The target is an antibiotic biosynthesis monooxygenase from Actinomycetes.

Target sequence: MISVLVGSSVAAENLEEVITVYEVLVAATLKEPGCVSYELLQLRDDRCELMLAERWLSQEHLDAHTRTDHFIEAMHKLETLEIAAPALIFNSAV

Starting antibody Fv, numbered sequentially along each chain: VH: EVQLVESGGGLVQPGGSLRLSCAASGFTISGKFMNWVRQAPGKGLEWVGEIVNIDEVETTHYAESVKGRFTISRDDSKNSLYLQMNSLKTEDTAVYYCARMSIFVNPGLSDEENAAPWGQGTTVTVSS VL: DIVMTQTPLSLSVTPGQPASISCKSSQSFPSWFADRFLNWVLQKPGQSPQRLIYETSKRDSGVPDRFSGSGSGTDFTLKISRVEAEDVGVYYCMQLRKITTFGQGTKLEIK

Backbone model:
Amino acid sequence: MISVLVGSSVAAENLEEVITVYEVLVAATLKEPGCVSYELLQLRDDRCELMLAERWLSQEHLDAHTRTDHFIEAMHKLETLEIAAPALIFNSAV
Amino acid sequence: EVQLVESGGGLVQPGGSLRLSCAASGFTISGKFMNWVRQAPGKGLEWVGEIVNIDEVETTHYAESVKGRFTISRDDSKNSLYLQMNSLKTEDTAVYYCARMSIFVNPGLSDEENAAPWGQGTTVTVSS
Amino acid sequence: DIVMTQTPLSLSVTPGQPASISCKSSQSFPSWFADRFLNWVLQKPGQSPQRLIYETSKRDSGVPDRFSGSGSGTDFTLKISRVEAEDVGVYYCMQLRKITTFGQGTKLEIK
């Protein structure tokens, strides 16, 4: 079981469009084999600071996810709309 | 020891068919991205296609140069990967490798779990 | 499809000298996993390919530390700090996003 965190920053004028892209991505991703959870979070004090929190049964499931049309399409759309940090990938420690 | 061994190569006429096999040992191919890659004489590596079976969902992808002519399949009970090649052309002449490829490597897992083996290759010659 | 372009296509190097191989992708990789899509493989004479570098810069098990990978965006580099006779072969960059594609290969020879 692995966890993935992706933080991103969005200009205010792009926020509505970014949320729409993530809604499509989240809905499609939750149907994938081995997706345990997939949720976009907004910072309470700054709606333009986002965190995508993911859990996958294995890294092979995450690998398959990165090859899906819905992931590739979302990445293409988000490339010009957000500034994302590199994903942090975790093993469970407990 | 993690190992892949290809077999089934040979000489075939244009328009013919051939089936390649790849036997895996030291790891199970179930849930893994398994690939065919070819190398024409004196040329570089060319990806042919991939197959993965995750939770009973089988997914395949093929290079445009082979789409519609080649079919990748697997038999998890035999831990084996196959390439069915139909309507062969002279440009399909190559050494064919099977390989495990993955985007992610987890340092917390063993070398065997993270292995990206390639087989020794099997030669296919398409010639009159 | 993402096209991977290697330069140079051929290197002839005196043992002990450094070597550098460039690989450019026709598209950048998504920043989420950008460094994870790029591998380097080596095919020694008469052998099958073997993974050398994964995730742009990580050496595979058993790879000497004279090999290093780097890069970001569309520009990636493999360096050998001191070439040895056993390093001869053809080096390929390989990208794993969506489908797999290879660079043309760079043949390394000893002068």
């Amino acid at each position: 079981m692995i966890s993935v965190l992706v933080g991103s920053s969005v200009a205010a004028e792009n926020l509505e469009e970014v949320i729409t892209v993530y809604e499509v991505l989240v809905a499609a991703t939750l149907k994938e084999p081995g997706c345990v959870s997939y949720e976009l979070l907004q910072l309470r004090d700054d709606r333009c600071e986002l965190m995508l929190a993911e859990r996958w049964l294995s890294q092979e499931h995450l690998d398959a996810h990165t090859r899906t049309d819905h992931f590739i399409e979302a990445m293409h759309k988000l490339e010009t709309l957000e500034i994302a940090a590199p994903a942090l990938i975790f093993n469970s420690a407990v | 020891e993690v190992q892949l061994v290809e077999s089934g190569g040979g000489l075939v006429q244009p328009g013919g068919s051939l089936r390649l096999s790849c036997a895996a040992s030291g790891f199970t191919i179930s849930g893994k991205f398994m690939n065919w890659v070819r190398q024409a004489p004196g040329k570089g590596l060319e990806w042919v296609g991939e197959i993965v079976n995750i939770d009973e969902v089988e997914t395949t992808h093929y290079a445009e140069s082979v789409k519609g002519r080649f079919t990748i399949s697997r038999d998890d009970s035999k831990n084996s990967l196959y390439l069915q090649m139909n309507s062969l052309k002279t440009e399909d002449t190559a050494v064919y490798y099977c390989a495990r490829m993955s985007i992610f490597v987890n340092p917390g897992l063993s070398d065997e779990e993270n292995a990206a083996p390639w087989g020794q290759g099997t030669t296919v010659t398409v010639s009159s | 499809d993402i096209v991977m372009t290697q330069t140079p296509l051929s290197l002839s190097v005196t043992p002990g000298q450094p070597a550098s191989i460039s690989c450019k992708s026709s598209q950048s990789f998504p920043s989420w996993f950008a460094d994870r899509f790029l591998n380097w493989v080596l095919q020694k004479p008469g052998q099958s390919p073997q993974r050398l570098i994964y995730e742009t810069s990580k050496r595979d098990s058993g790879v000497p530390d004279r090999f290093s990978g780097s890069g970001s965006g569309t520009d990636f580099t493999l360096k050998i700090s001191r070439v040895e006779a056993e390093d001869v072969g053809v080096y390929y960059c390989m990208q794993l996003r969506k489908i797999t594609t290879f660079g043309q290969g760079t043949k390394l020879e000893i002068k």

All structures and binding effects here are computed rather than measured, so they may be mistaken.

## Mutant 1: light 97

Light p.Arg97Gly is predicted to strengthen binding greatly. The CDR-L3 arginine only grazes target Ile72 and Met75, whereas glycine makes a backbone hydrogen bond to target Arg67. Heavy Ile103 also gains contact with that arginine, and light Phe33 with target Leu62. Removing a bulky cation near another probably lets the loops settle closer. This mutant becomes the parent.

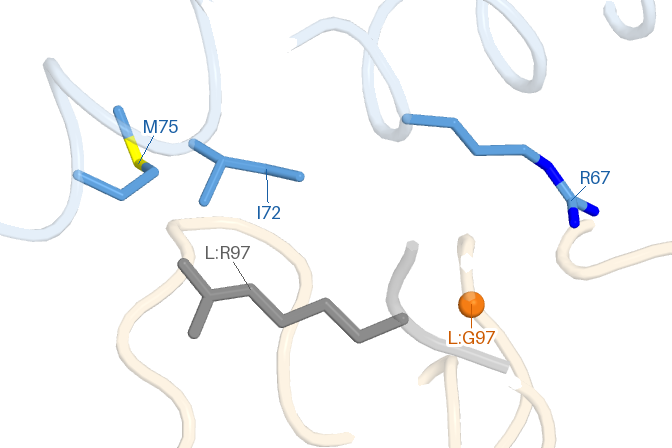
Light p.Arg97Gly with target Arg67, Ile72 and Met75; the old side chain is gray, the new residue orange and the target blue. In every panel, a dashed line is a polar contact in that particular model; the text goes by what most predictions agree on, which may be fewer bonds.

## Mutant 2: heavy 33 and 54

With heavy p.Phe33Tyr + p.Ile54Thr, predicted affinity is much lower than the parent's. Tyrosine in CDR-H1 still lies against target Asp63, Ala64 and Arg67, and threonine in CDR-H2 still meets target His61. Light Pro30 loses target Met75, but the contacts hardly explain so large a drop, and neither substitution can be singled out.

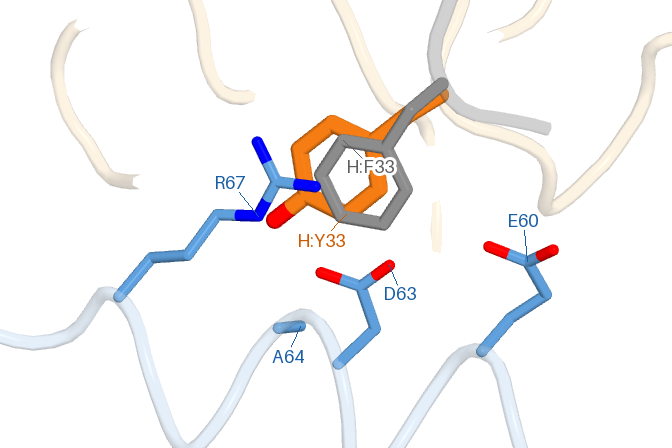
Heavy p.Phe33Tyr with target Glu60, Asp63, Ala64 and Arg67.

## Mutant 3: heavy 33

Heavy p.Phe33Leu is predicted to be strongly deleterious. The parent's ring covers Asp63, Ala64 and Arg67 on a target helix, while the mutant cannot be placed reliably on the target. Hydrophobicity alone seems insufficient here, although there are no new contacts to show why.

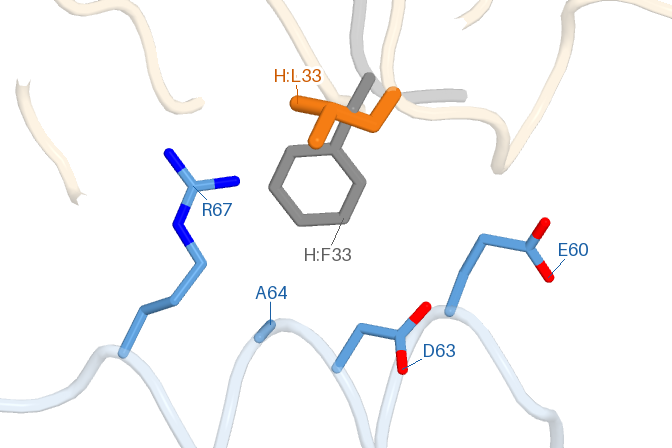
Heavy p.Phe33Leu beside target Glu60, Asp63, Ala64 and Arg67.

## Mutant 4: heavy 106

Heavy p.Asn106Tyr is predicted to weaken binding severely. This CDR-H3 asparagine hydrogen-bonds to Asn91 on a target strand, and with tyrosine no dependable binding mode emerges. A large ring may not fit where a short polar group reaches its partner.

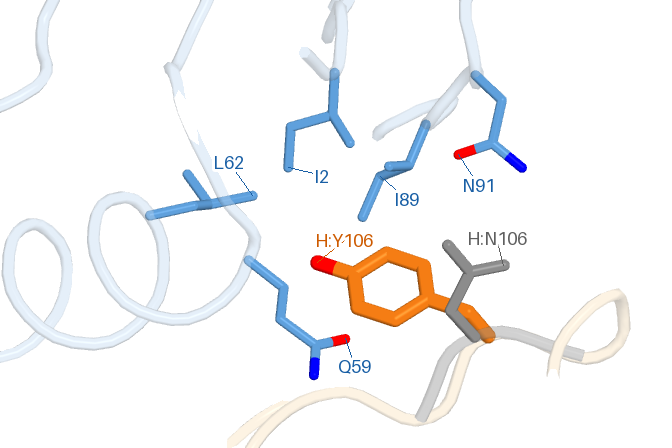
Heavy p.Asn106Tyr among target Ile2, Gln59, Leu62, Ile89 and Asn91.

## Mutant 5: heavy 104 and 105

For heavy p.Phe104Arg + p.Val105Tyr, predicted affinity is far lower. In CDR-H3, the phenylalanine nestles among target Gln59, Leu62, Asp63, Thr66 and Ile89. Arginine forms a salt bridge with target Asp63 but gives up Leu62 and Thr66. The valine only brushes target Gln59, and tyrosine finds no stable partner.

Heavy Ile103 also loses its backbone hydrogen bond to target Asp63 and its contact with Arg67, and light Trp32 leaves target Val6. The new ion pair apparently cannot repay these losses.

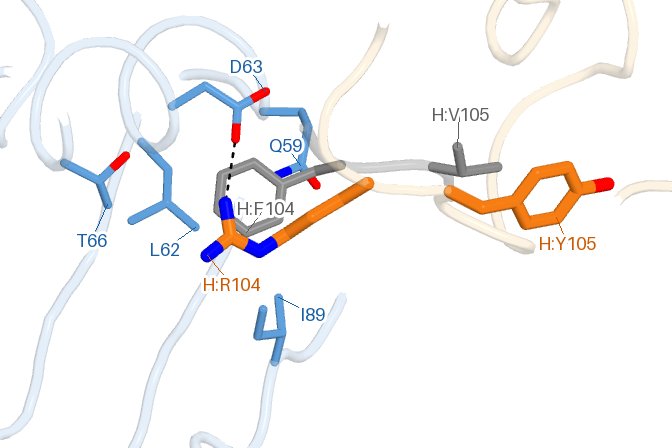
Heavy p.Phe104Arg + p.Val105Tyr with target Gln59, Leu62, Asp63, Thr66 and Ile89.

## Mutant 6: heavy 102 and light 33

Heavy p.Ser102Arg + light p.Phe33His is predicted to be highly deleterious. The CDR-H3 arginine trades a glancing contact with target Asp63 for a salt bridge to Glu60, while heavy Ile103 loses its backbone bond to Asp63. In CDR-L1, phenylalanine contacts target Val4, Leu62, Thr66, Phe71, Ala87 and Ile89, but histidine retains only Phe71. A smaller, polar ring plausibly suits this largely hydrophobic pocket poorly, though either substitution could contribute.

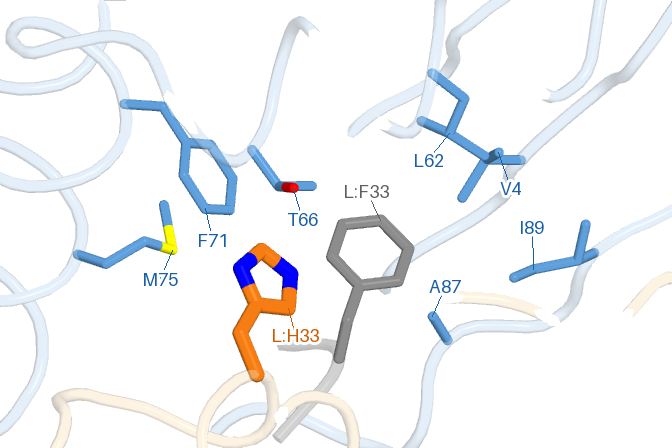
Light p.Phe33His among target Val4, Leu62, Thr66, Phe71, Ala87 and Ile89.

## Mutant 7: heavy 106

Heavy p.Asn106Asp is predicted to be neutral. Aspartate preserves the hydrogen bond to target Asn91, and heavy Glu50 and light Lys98 gain packing against target Arg67. Set beside the tyrosine result, this suggests that size and hydrogen bonding matter more here than charge. The parent keeps asparagine.

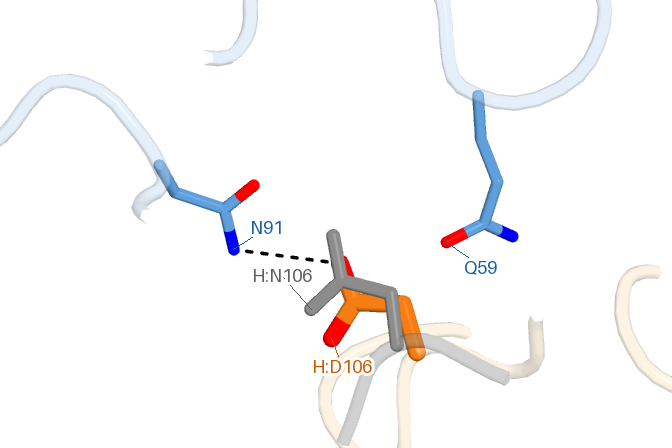
Heavy p.Asn106Asp with target Gln59 and Asn91.

## Mutant 8: heavy 54 and light 36

Heavy p.Ile54Leu + light p.Arg36His gives higher predicted affinity. Leucine keeps target His61 and also reaches Glu60, perhaps because its branch lies farther from the backbone. In CDR-L1, histidine gives up the arginine's hydrogen bond to the target Ala87 backbone and most of its contact with Ile89. The added packing may outweigh those losses, but the effects are not separated. Both substitutions are carried forward.

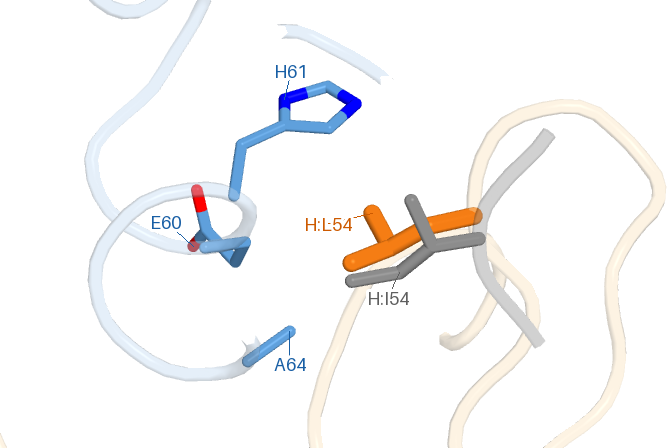
Heavy p.Ile54Leu beside target Glu60, His61 and Ala64.

## Mutant 9: heavy 55

Heavy p.Asp55Glu leaves predicted affinity essentially unchanged. Either acid in CDR-H2 rests on target Pro33 and hydrogen-bonds to His61. The longer glutamate adds packing on that histidine, and heavy Val57 now touches target Pro33, with no evident benefit. Aspartate stays.

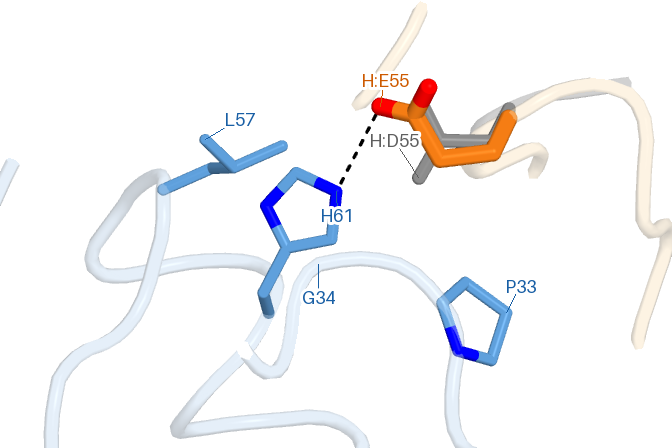
Heavy p.Asp55Glu with target Pro33, Gly34, Leu57 and His61.

## Mutant 10: heavy 33 and 54

Heavy p.Phe33Asp + p.Leu54Thr is predicted to weaken binding sharply. The parent's side chains together cover target Glu60, His61, Asp63, Ala64 and Arg67, but the mutant's placement is too uncertain to assign contacts. Shrinking both hydrophobic groups and putting a carboxylate near the target's acids is a plausible cause.

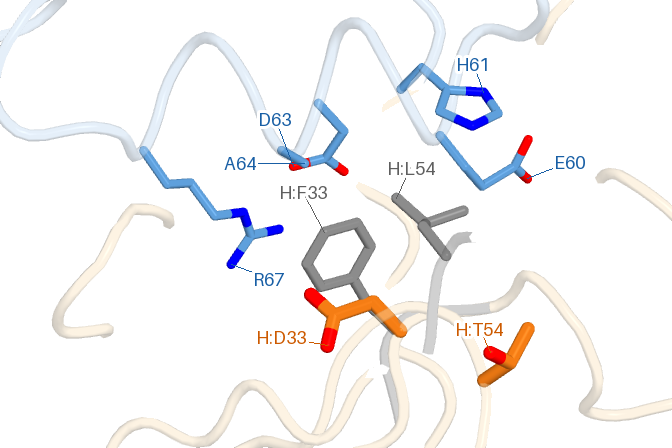
Heavy p.Phe33Asp + p.Leu54Thr, overlaid on the parent's pose, with target Glu60, His61, Asp63, Ala64 and Arg67.

## Mutant 11: light 31 and 32

Light p.Ser31Ala + p.Trp32Arg is predicted to be beneficial. The CDR-L1 tryptophan sits among target Val6, Tyr22, Leu25, Leu52, Phe71, Met75 and Leu78 and hydrogen-bonds to Glu82. Arginine packs less widely, keeping target Val6, Phe71 and Met75 and the backbone-to-backbone bond with Ala87. However, it hydrogen-bonds to target Tyr22 and forms a salt bridge with Glu82, so the pocket seems to suit an aliphatic stem with a charged tip.

Light residue 31 stays marginal, shifting from target Phe71 and Met75 toward Ala84, Ala85 and Pro86. Light Lys98 gains contact with target Arg67, and light Phe33 loses target Leu62. Arginine offers the more obvious explanation but is not tested alone, and both substitutions enter the parent.

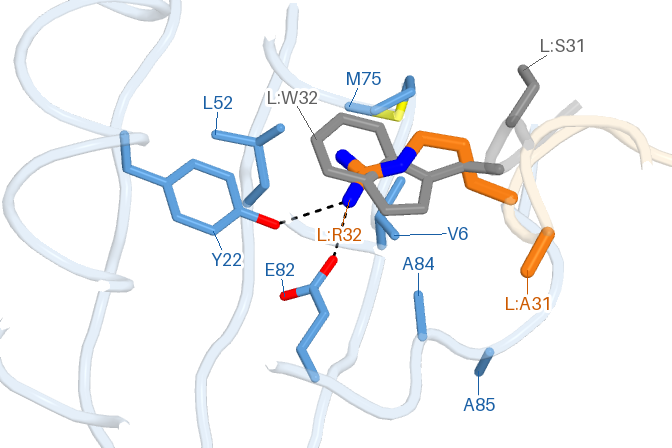
Light p.Ser31Ala + p.Trp32Arg with target Val6, Tyr22, Leu52, Met75, Glu82, Ala84 and Ala85.

## Mutant 12: heavy 108 and light 32

With heavy p.Gly108Ser + light p.Arg32Gln, predicted affinity is lower. Glutamine preserves the arginine's packing and backbone bond but loses the polar links to target Tyr22 and Glu82. The CDR-H3 serine hydrogen-bonds to target Asn91, which glycine scarcely reaches, and light Phe33 regains target Leu62. These gains appear too small to compensate.

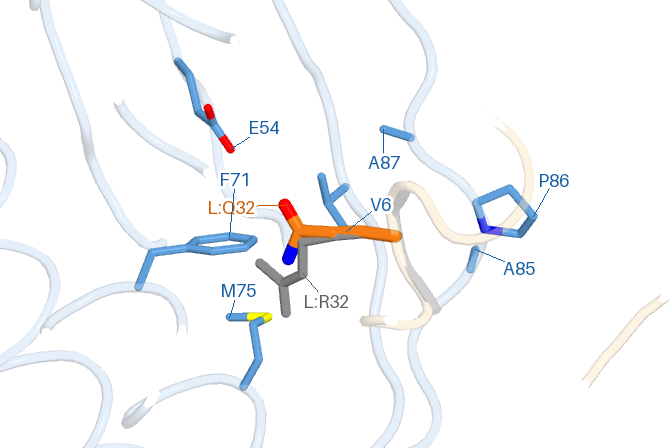
Light p.Arg32Gln among target Val6, Glu54, Phe71, Met75 and Ala87.

## Mutant 13: heavy 55 and light 98

Heavy p.Asp55Met + light p.Lys98Asp is predicted to be severely deleterious. No reliable complex emerges, so only the parent offers clues. Methionine removes the carboxylate that bonds to target His61. The CDR-L3 lysine lies along target Arg67 and Ile72 and pairs with Asp69, so reversing its charge could turn attraction into repulsion. Either change, or both, may be responsible.

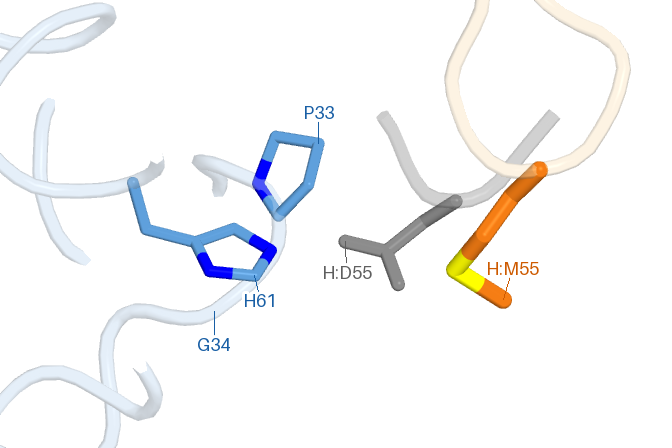
Heavy p.Asp55Met, overlaid on the parent's pose, with target Pro33, Gly34 and His61.

## Mutant 14: heavy 33 and light 37

Heavy p.Phe33Ile + light p.Phe37Tyr has about the same predicted affinity as the parent. Isoleucine keeps target Asp63, Ala64 and Arg67, and adds packing and a backbone hydrogen bond to Glu60. The CDR-L1 tyrosine only skims target Thr66 and Phe71, where phenylalanine rests on Thr66. Heavy Val57 gains target Pro33, while heavy Ile103 loses target Arg67 and light Pro30 loses target Phe71.

Gains and losses may cancel, and neither substitution is kept. In this setting heavy 33 need not be aromatic, although the contacts do not explain why leucine fares so differently.

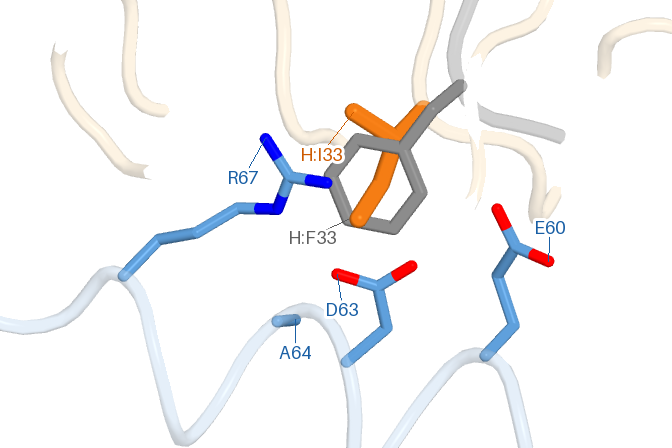
Heavy p.Phe33Ile with target Glu60, Asp63, Ala64 and Arg67.

## Mutant 15: light 32

Light p.Arg32Leu lowers predicted affinity greatly. Leucine still meets target Val6, Phe71 and Met75, but the Tyr22 hydrogen bond, Glu82 salt bridge and Ala87 backbone bond all disappear. New packing of heavy Asp55 on target His61 and light Phe33 on target Leu62 does not rescue it. This single substitution argues that the pocket's polar partners matter.

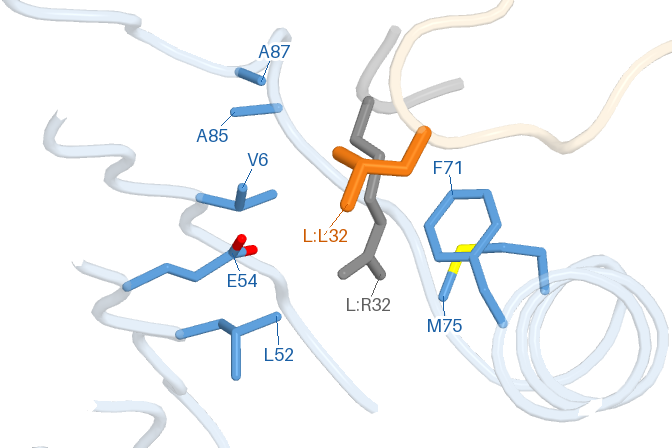
Light p.Arg32Leu among target Val6, Leu52, Phe71, Met75 and Ala87.

## Mutant 16: heavy 32 and 55

Heavy p.Lys32His + p.Asp55Phe is predicted to weaken binding. In CDR-H1, lysine and histidine alike make little contact with target Glu60. Phenylalanine leans on target Leu57 and His61 but forfeits the aspartate's hydrogen bond and its contact with target Pro33. Heavy Arg100 also loses its salt bridge to target Glu60. The extra nonpolar contact seems a poor exchange for these polar bonds.

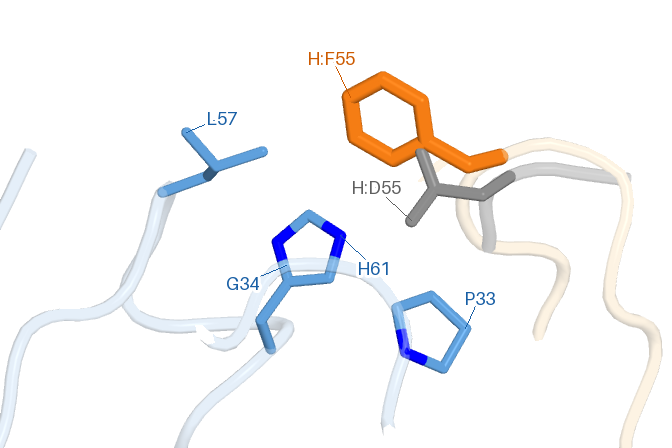
Heavy p.Asp55Phe beside target Pro33, Gly34, Leu57 and His61.

## Mutant 17: light 32 and 37

For light p.Arg32Asn + p.Phe37His, predicted affinity is much lower. Asparagine holds only target Val6 and the Ala87 backbone, losing Tyr22, Phe71, Met75 and Glu82, presumably because it is short and uncharged. Histidine also loosens the contact with target Thr66 and may share the cost.

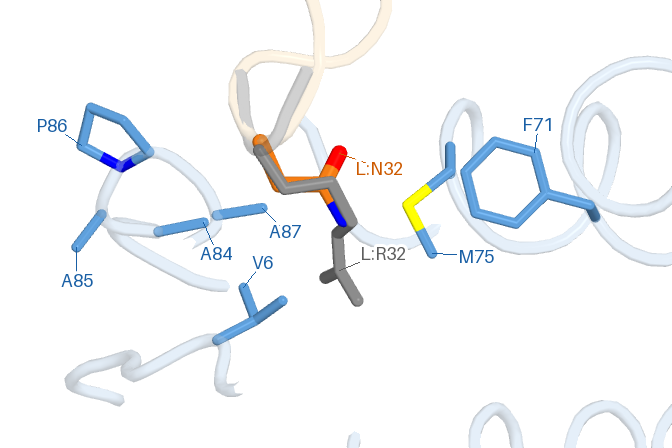
Light p.Arg32Asn with target Val6, Phe71, Met75 and Ala84 through Ala87.

## Mutant 18: heavy 103

Heavy p.Ile103Val is predicted to be neutral. Valine keeps the packing and backbone hydrogen bond at target Asp63 but no longer reaches Arg67, suggesting that this outer contact is dispensable. The parent retains isoleucine.

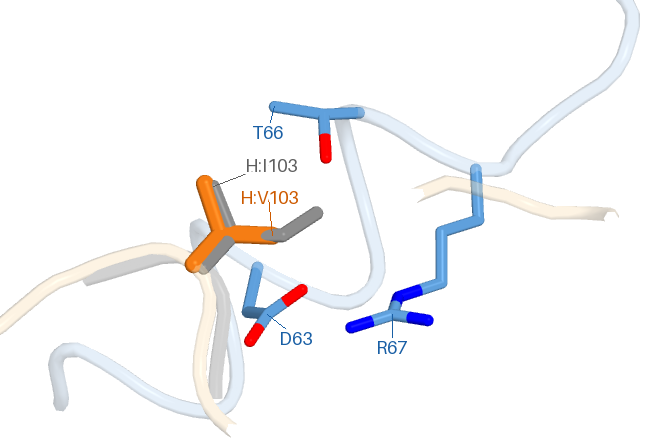
Heavy p.Ile103Val with target Asp63, Thr66 and Arg67.

## The resulting design

The best of the series is mutant 11, with far higher predicted affinity than the start and a confidently modelled interface. It carries heavy p.Ile54Leu and light p.Ser31Ala + p.Trp32Arg + p.Arg36His + p.Arg97Gly.

Final sequence: VH: EVQLVESGGGLVQPGGSLRLSCAASGFTISGKFMNWVRQAPGKGLEWVGEIVNLDEVETTHYAESVKGRFTISRDDSKNSLYLQMNSLKTEDTAVYYCARMSIFVNPGLSDEENAAPWGQGTTVTVSS VL: DIVMTQTPLSLSVTPGQPASISCKSSQSFPARFADHFLNWVLQKPGQSPQRLIYETSKRDSGVPDRFSGSGSGTDFTLKISRVEAEDVGVYYCMQLGKITTFGQGTKLEIK

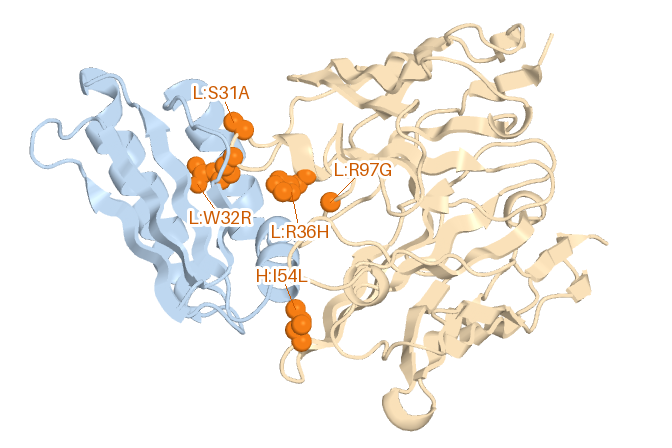
The whole final complex, with the target pale blue, the binder pale orange and side chains that differ from the start as orange spheres.

## What the target wants

On the light chain, the predictions favor arginine at 32, long enough to cross target Val6, Phe71 and Met75 and bond to Tyr22 and Glu82. They also favor phenylalanine at light 33 in the neighboring hydrophobic pocket and lysine at light 98 opposite target Asp69, though both conclusions rest on double mutants. Glycine at light 97, whose backbone engages target Arg67, gives the clearest isolated gain.

On the heavy chain, they favor hydrophobic cover for the target helix from Gln59 to Arg67: phenylalanine or possibly isoleucine at 33, leucine at 54, isoleucine or valine at 103, and phenylalanine at 104. Around these belong an acid at heavy 55 for target His61 and asparagine or aspartate at heavy 106 for target Asn91. Heavy Glu50 and Arg100 pair with target Arg67 and Glu60, respectively, but are never varied.

The predictions most directly disfavor leucine at light 32 or heavy 33 and tyrosine at heavy 106. Paired substitutions also caution against polar replacements for the well-packed phenylalanines, nonpolar residues at heavy 55 and an acid at light 98. In these models, a new salt bridge is no guarantee of a gain when established packing and backbone bonds are lost alongside it.